Q: What is the target, and where does the binder sit?

A: It is a putative endonuclease from Alicyclobacillus, possibly just one domain of it. The binder, a nanobody, is modeled against a helical face and the neighboring strand and loops, where hydrophobic and charged side chains mix. The structures and outcomes are all computed, so any statement about binding is a prediction, not a measurement.

Q: The target sequence is MSQWLIFWPIYLPMSGNRELGQKGERLAREYVKRTLGWHILSHNWRCSFGELDIIAQKSNKIIAIEVKTRSASLTMGYSNEAATTQKIKRMFKLLQYYLVHEQPMFNSIEFPEIQLDWIDIVMYREEVISFSHFTYEN

The starting nanobody is EVQLVESGGGLVQAGGSLGLSCSASGLDLSDYLTGWYRQAPGKQREFVARIIAAGDISYADTVKGRFTISRDNAKNTVYLQMNSLKPEDTAVYYCSSLVSFRGAYWGQGTLVTVSS

Here is the predicted structure of the unmutated complex.
């Protein structure tokens, strides 16, 4: 007998990344609205060159929030990939576009304070097992 | 190190024209929202014009039709052409670029005086 038996059951990730992502975005919006008390200006906002998951306001600060939702797997392998410089530039470009085209009040005032956030959610069997919220620092 | 340097300010008669420049180093202006603001003595700083990374432009109502903002990516410079100047345009003009992970960066300002 030269092999070890694995005693815990093998679980496949949940079906469809689309369904998982939608659930994670709903959870993130409830967190932003109810736990943080921020005002959600838009969610799943799209334009011709991209999209933003959540756009929120806290006082004079406008926050774009990217939501990443993942299933746990047998290996528990998930990259701890921080937002890259390219992704951050893309989020900021999209947020600029949003402010100019969807919030005309910002066309006549000083720039609002800008913040870029990231929410990372790990799910297992329909349960949240990890929920992290971080802010990209200047 | 990021630097924004305004130039082109000076004294001009009412009805005249003046062009301002904002040169950047350490920052690619084509990637960020850049704008012009002004502050008259005793007043709060106010928005004049802005150009976003995608190229879309906005103006304050008080300057529409008289001022033009533009960007030259090759020179990493944003311009403000001011025509039909009025005494109420007298102010220190500031260039600013909004960089989300570094905050907003401001130049030192350039004084524009419009005499009647």
């Amino acid at each position: 007998m030269s092999q070890w038996l694995i005693f815990w059951p093998i679980y496949l990730p949940m079906s469809g990344n689309r369904e998982l992502g939608q659930k994670g975005e709903r959870l993130a919006r409830e967190y932003v609205k109810r736990t943080l008390g921020w005002h959600i200006l838009s969610h799943n906002w799209r334009c011709s060159f991209g999209e933003l998951d959540i756009i929120a306001q806290k006082s004079n600060k406008i926050i774009a929030i990217e939501v990443k939702t993942r299933s746990a797997s047998l290996t528990m392998g998930y990259s701890n990939e921080a937002a890259t410089t390219q992704k951050i530039k893309r989020m900021f470009k999209l947020l600029q576009y949003y402010l100019v085209h969807e919030q005309p009040m910002f066309n006549s005032i000083e720039f609002p304070e800008i913040q870029l956030d990231w929410i990372d959610i790990v799910m297992y069997r329909e349960e949240v097992i990890s929920f992290s919220h971080f802010t990209y620092e200047n | 190190e990021v630097q924004l340097v305004e130039s082109g300010g000076g004294l001009v008669q009412a009805g005249g024209s003046l062009g301002l420049s904002c040169s950047a180093s350490g920052l690619d202006l084509s990637d960020y929202l850049t704008g012009w603001y002004r502050q008259a003595p005793g007043k709060q700083r106010e928005f004049v014009a802005r150009i976003i990374a995608a190229g879309d432009i906005s103006y304050a109502d008080t300057v529409k039709g008289r001022f033009t903002i533009s960007r030259d990516n090759a020179k990493n410079t944003v311009y403000l052409q001011m025509n039909s100047l009025k005494p109420e345009d007298t102010a220190v003009y500031y260039c600013s670029s909004l960089v989300s992970f570094r905050g907003a960066y401001w130049g030192q300002g350039t004084l524009v005086t419009v005499s009647s």

Numbering runs sequentially along each chain, with no antibody scheme. What happens with D31L+L98R in the nanobody?

A: It scores level with the start, which remains the incumbent, the best design so far. In CDR1, D31 forms a salt bridge with target K89, while L98 in CDR3 lies against target F92, F111 and I114. The replacements remove a charge pair and put a charge at a hydrophobic position. The variant has no reliable pose, so contacts cannot explain the tie.

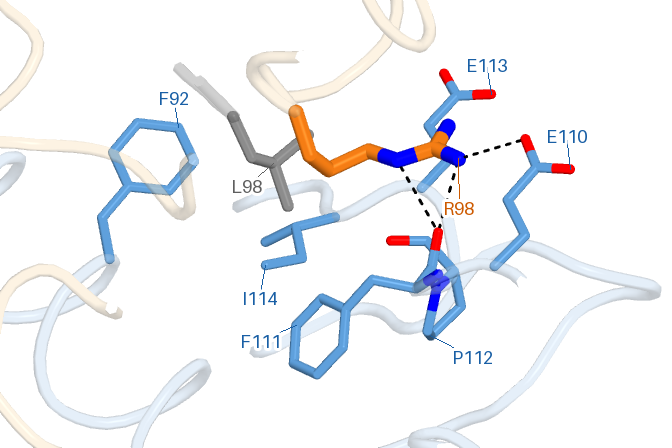
L98R near target F92, F111 and I114, with the old side chain gray, the new one orange and target residues blue. Here and below, any dashes link polar atoms that lie close in one sampled model; the text follows the consensus of the predictions, so the two can differ.

Q: What about I52L+G103L?

A: This variant comes out behind in the prediction. I52 in CDR2 rests on target Y97 and V100, and G103 in CDR3 has no steady partner. Leucine changes the branching at one position and adds bulk at the other, but the model cannot place the variant confidently, so the cause stays open.

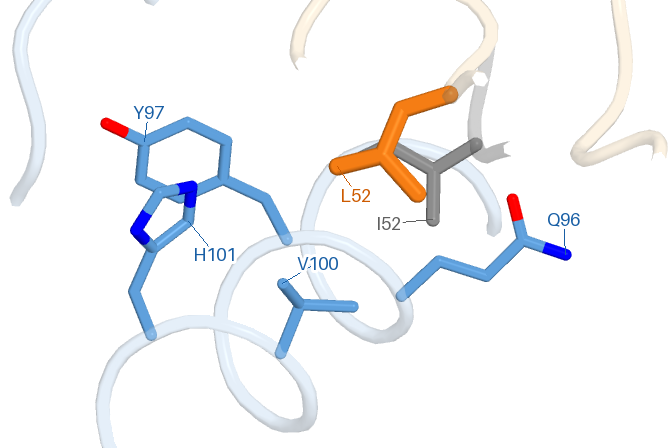
I52L with target Q96, Y97, V100 and H101.

Q: And D56R+S100E?

A: Predicted affinity is lower. D56 in CDR2 hydrogen-bonds to target H101, and S100 in CDR3 grazes target F92, I114 and N138. Reversing the first charge, or adding one beside hydrophobic groups, could be costly, though there is no trustworthy pose to confirm either.

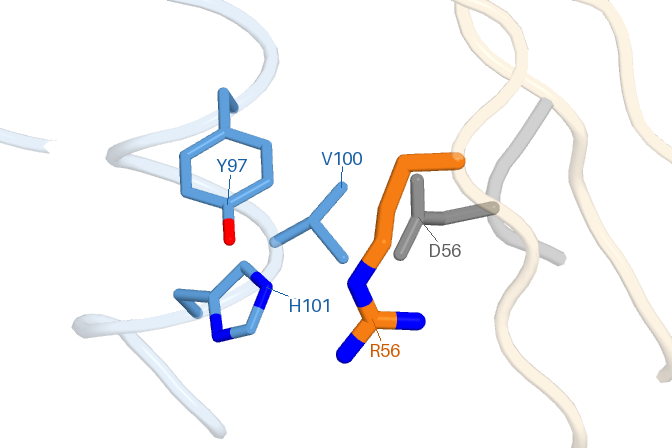
D56R with target Y97, V100 and H101.

Q: How does Y32F+I52V fare?

A: It scores below the incumbent. Y32 in CDR1, which leans on target F92, loses its hydroxyl, and the side chain facing target Y97 and V100 loses a carbon. With the pose uncertain, neither small change can be singled out.

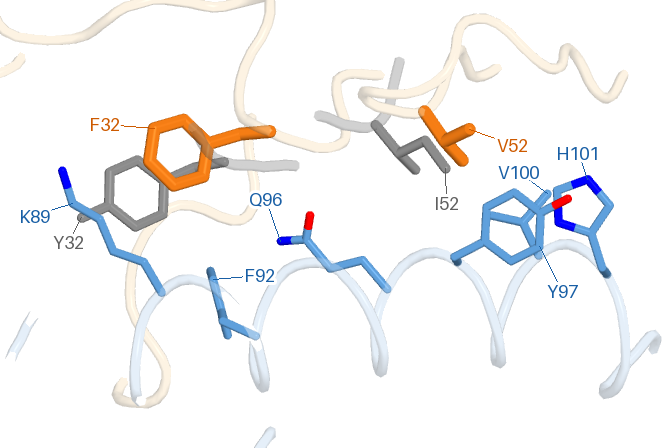
I52V and Y32F with target F92, Q96, Y97 and V100.

Q: What does Y32N+G103S do?

A: It comes out far ahead in the prediction and becomes the incumbent. N32 only brushes target F92 and Q96, and S103 brushes target E113. Elsewhere, binder D56 gains contact with target Y97, and binder F101 with target T135. Such light touches hardly explain so large a gain. Dropping the ring or the flexible glycine may help the loops settle.

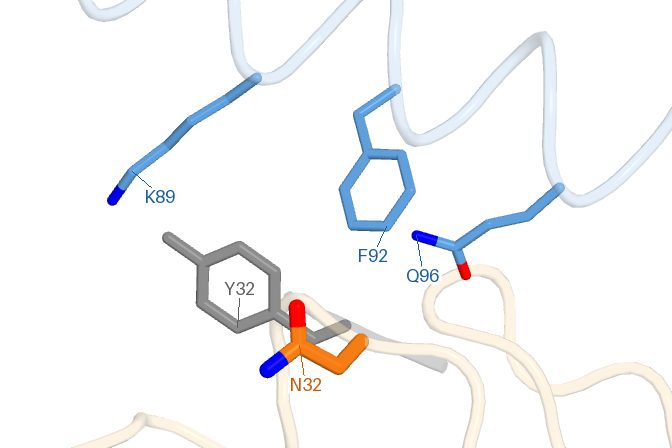
Y32N with target K89, F92 and Q96.

Q: What about S96F+S100G, both in CDR3?

A: The pair is predicted to be harmful. Binder S96 touches target F111, whereas the phenylalanine finds no steady partner, and G100 only skims target F92 and N138. The pose shifts. Binder Y37 and F47 gain contacts along the target's S108 to E110 loop, but Y37 leaves F111, and binder D31 and L33 lose their backbone hydrogen bonds to target Q96. The ring may be too large here.

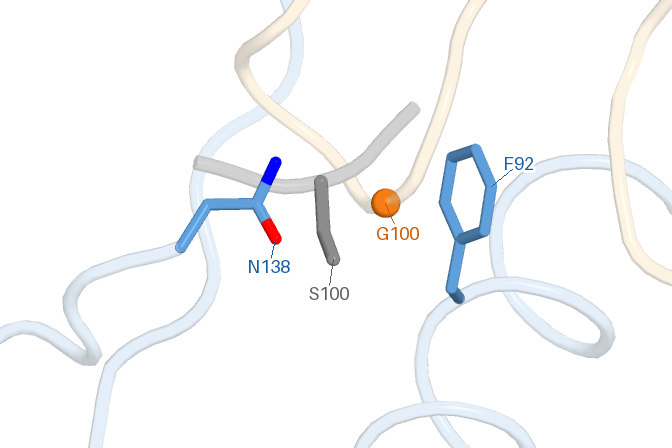
S100G with target F92 and N138, the old binder laid onto the new pose.

Q: And S96H+S100V?

A: Predicted affinity is essentially unchanged, and the incumbent stays. Histidine also loses the contact with target F111, and the same two bonds to target Q96 disappear. The valine, however, nestles against target I88, F92 and L116, where serine makes glancing contact at most. A hydrophobic gain at binder position 100 may offset a cost at 96.

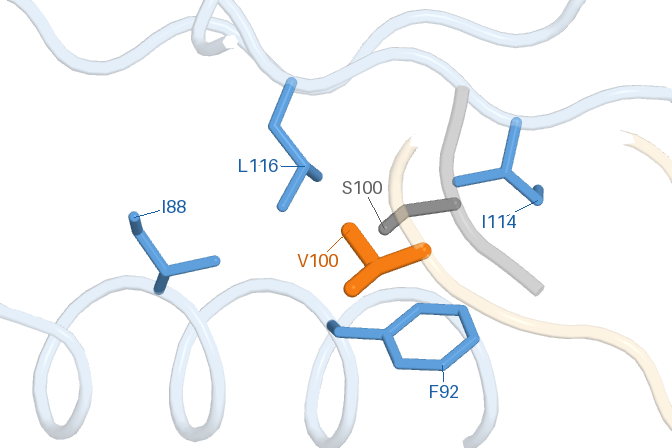
S100V with target I88, F92, I114 and L116.

Q: How does I52T+R102Y do?

A: By the model, it is far less likely to bind. In the incumbent, I52 covers target Q96, Y97 and V100, while R102 in CDR3 just reaches target E113 and I114. Threonine brings a hydroxyl to a largely nonpolar surface, and tyrosine removes a positive charge near a glutamate. Either could matter, but no dependable pose emerges.

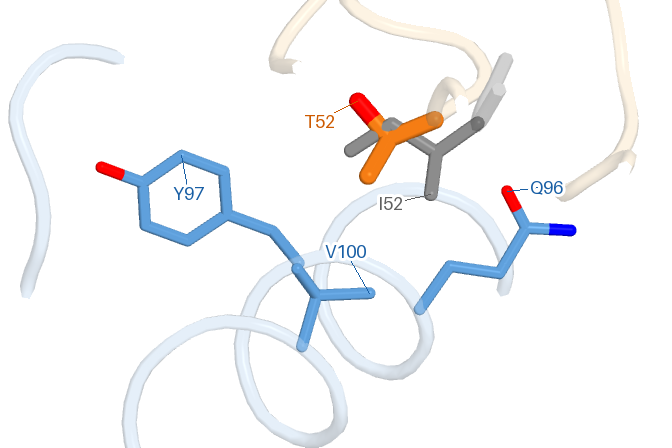
I52T with target Q96, Y97 and V100.

Q: What happens with A54L+S100M?

A: It scores above the incumbent and takes its place. In CDR2, L54 keeps alanine's contacts with target F49 and K93 and adds Y97. M100 settles against target I88, F92 and L116, the same patch the valine reaches. Binder D31 also gains a salt bridge with target K93, and binder L98 meets target F92. Burying more hydrophobic surface is a plausible reason, with the credit unresolved between the replacements.

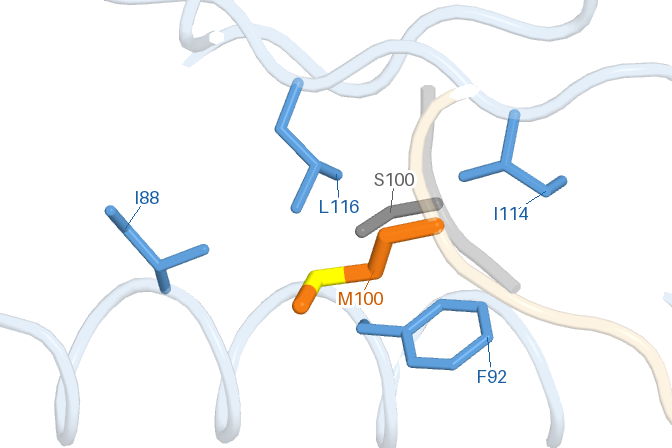
S100M with target I88, F92, I114 and L116.

Q: What about L33Y+I52M?

A: Predicted affinity is much lower. In CDR1, Y33 keeps leucine's backbone bond to target Q96 and its contact with target F111, but no longer rests against Q96. M52 loses target Y97. Binder D31 and A53 both lose backbone bonds to Q96, suggesting that the new shapes disturb the fit around that glutamine.

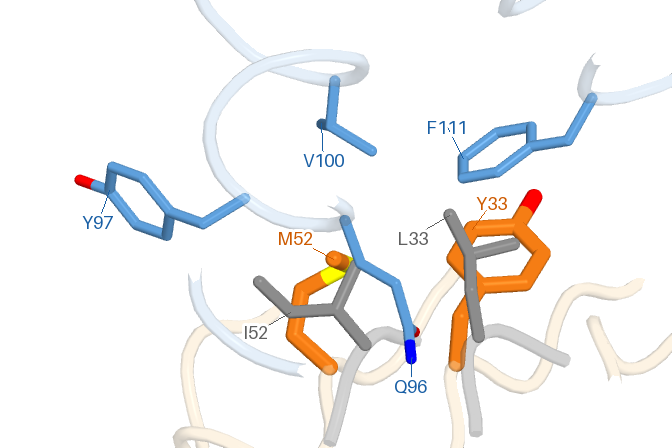
L33Y and I52M with target Q96, Y97, V100 and F111.

Q: And A53N+F101Q?

A: This one falls far behind in the prediction. N53 in CDR2 still touches target K93 but lacks alanine's backbone bond to target Q96. In CDR3, Q101 keeps the backbone pairing with target I114, touches Q115 and bonds to the Y136 backbone, yet gives up the ring's packing against target L116, Y136, E137 and N138. Binder D31 also loses its salt bridge. The new polar contact apparently cannot repay these losses.

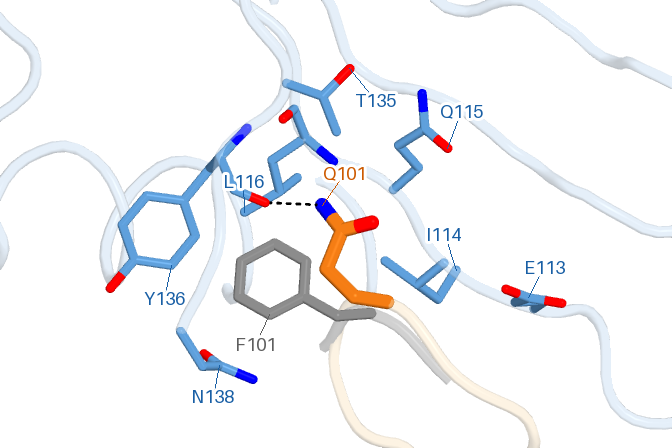
F101Q with target I114, Q115, L116, Y136 and N138.

Q: How does L33I+I52Q fare?

A: It scores far below the incumbent. I33 preserves leucine's contacts. Q52 keeps target V100 and gains a hydrogen bond to target H101, but lets go of Q96 and Y97, and binder A53 again loses its bond to Q96. The contacts cast more suspicion on position 52, although it is not changed alone.

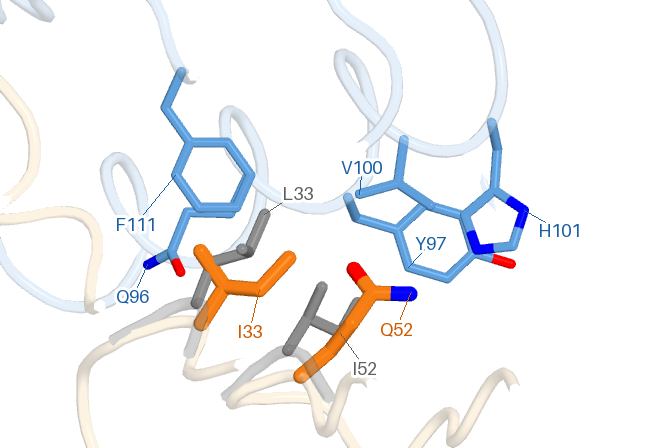
L33I and I52Q with target Q96, Y97, V100, H101 and F111.

Q: What does L54I+D56G do?

A: The variant is less likely to bind, by the model. I54 touches target F49, K93 and Y97 just as leucine does. Glycine, with no side chain, loses aspartate's contact with target Y97 and its hydrogen bond to target H101, which seems the likelier cost.

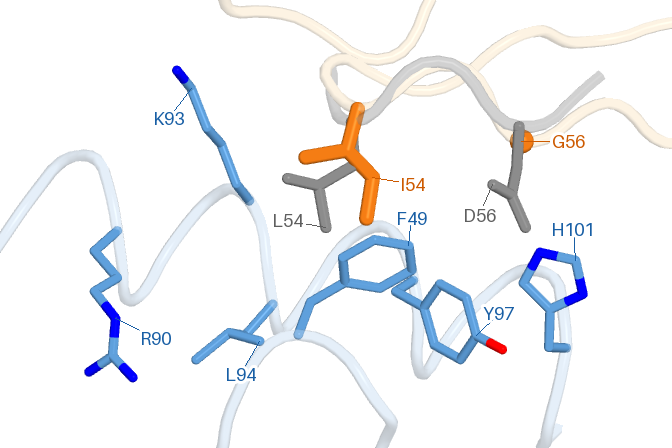
L54I and D56G with target F49, K93, Y97 and H101.

Q: What about R50S+I57T, both in CDR2?

A: The pair is predicted to be helpful and gives the new incumbent. R50 touches target V100 and hydrogen-bonds to target N107, whereas S50 touches target F111. Binder L33 now reaches V100, and framework Y37 bonds to the N107 backbone, so removing the long arginine may let its neighbors close in. The gain comes even though binder D31 loses its salt bridge with target K93 and binder L54 loses target Y97. Position 57 has no steady contact either way, but an indirect effect is possible.

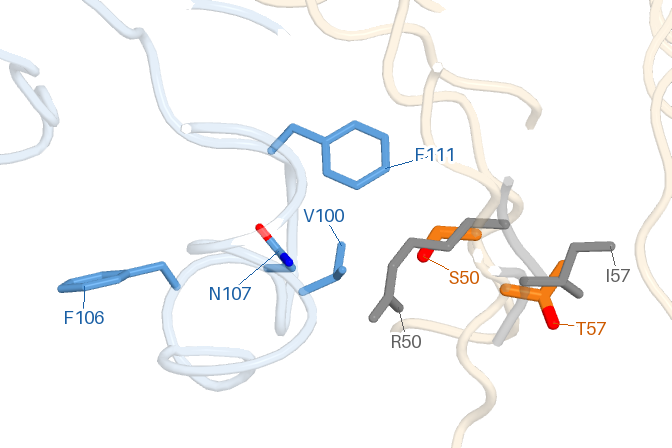
R50S and I57T with target V100, F106, N107 and F111.

Q: And L98M+F101H?

A: These replacements are predicted to be harmless, with no clear gain, so they are not kept. M98 retains target F92, F111 and I114 and adds L99 and P112. The new histidine trades phenylalanine's packing on target Y136, E137 and N138 for contact with Q115 and L116 and hydrogen bonds to the I114 and Y136 backbones. Binder A104 loses target F111. The exchanges seem to balance.

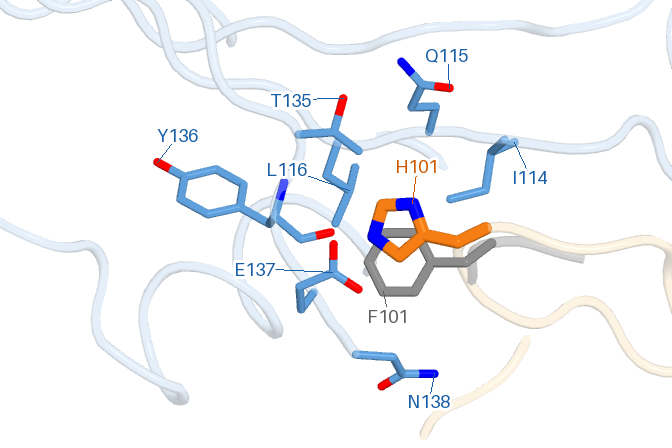
F101H with target I114, Q115, L116, Y136, E137 and N138.

Q: How does S96D+F101L do?

A: It comes out behind in the prediction. D96 stays against target F111 and bonds to its backbone, while binder Y37 loses its own bond there. L101 pairs with the target's I114 backbone and keeps E137, but loses Y136 and N138. A charge beside a hydrophobic ring, or the smaller footprint at 101, could explain the drop.

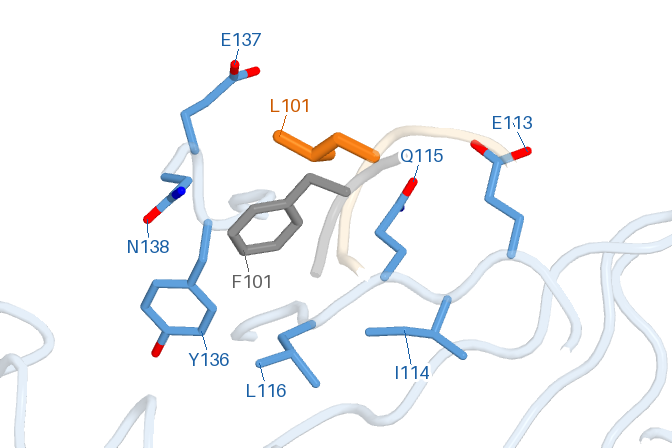
F101L with target I114, Y136, E137 and N138.

Q: What happens with D56K+S96N?

A: Predicted affinity is lower. K56 still hydrogen-bonds to target H101 and also touches Y97, while N96 maintains the contact with target F111. Binder Y37 loses its bond to the F111 backbone, as it does alongside D96. Crowding at 96 or the charge reversal at 56 may be responsible.

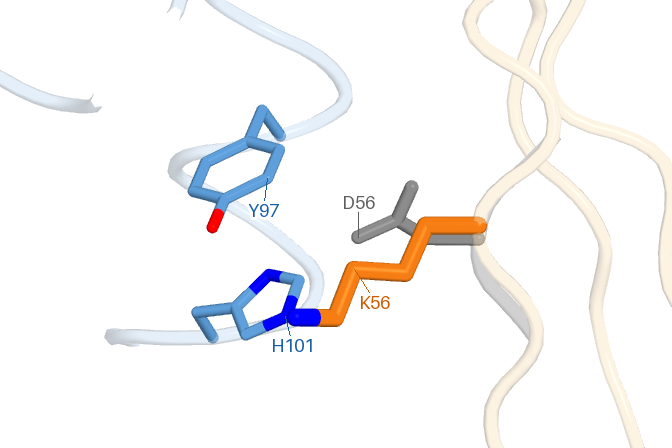
D56K with target Y97 and H101.

Q: And L54I+M100L?

A: It scores about even with the incumbent, which stays. I54 keeps target F49 and exchanges K93 for Y97. L100 holds target F92, I114 and L116 but misses I88, which methionine reaches. Both positions appear to tolerate a similar hydrophobic side chain.

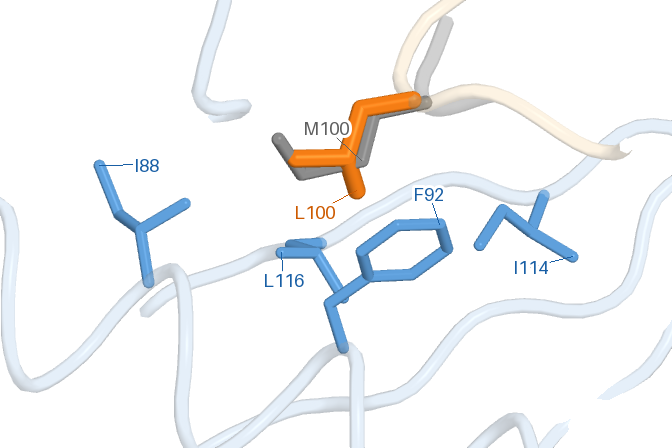
M100L with target I88, F92, I114 and L116.

Q: Which design is best overall?

A: The one carrying Y32N+R50S+A54L+I57T+S100M+G103S. It scores far above the start and has a confidently predicted interface. Its sequence is EVQLVESGGGLVQAGGSLGLSCSASGLDLSDNLTGWYRQAPGKQREFVASIIALGDTSYADTVKGRFTISRDNAKNTVYLQMNSLKPEDTAVYYCSSLVMFRSAYWGQGTLVTVSS

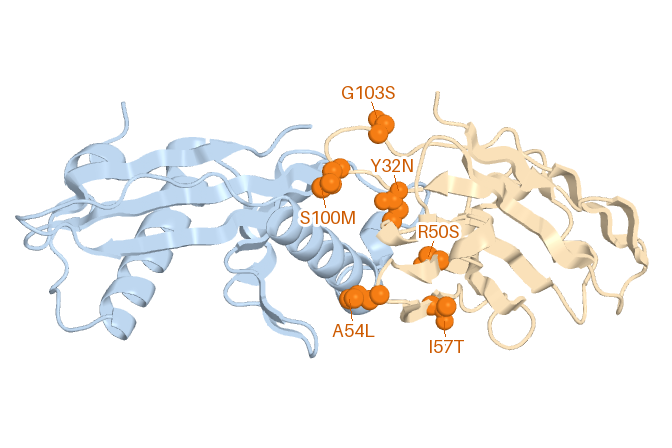
The whole final complex, with the target pale blue, the binder pale orange and side chains that differ from the start as orange spheres.

Q: What does this target want from a binder?

A: The predictions favor hydrophobic cover for target I88, F92, F111, I114 and L116, supplied by binder L33, L98 and a methionine or leucine at 100. On the target's helix, they favor binder I52 against Q96, Y97 and V100, leucine or isoleucine at 54 against F49, and D56 bonded to H101. Target Q96 is a hub for hydrogen bonds from the backbones of binder D31, L33 and A53.

Near target F111, serines at binder positions 50 and 96 are favored, perhaps because they leave room for Y37 to bond to the target's backbone. Framework R45 and F47 also hold that loop, through a salt bridge to target E110 and backbone pairing with target S108. A ring suits binder position 101, and N32 with S103 brings the large predicted gain despite little direct contact.

The predictions argue against replacing binder I52 or D56, enlarging S96, or putting glutamine or leucine at 101. Since the replacements all come in pairs, these preferences are inferences from recurring patterns rather than isolated effects.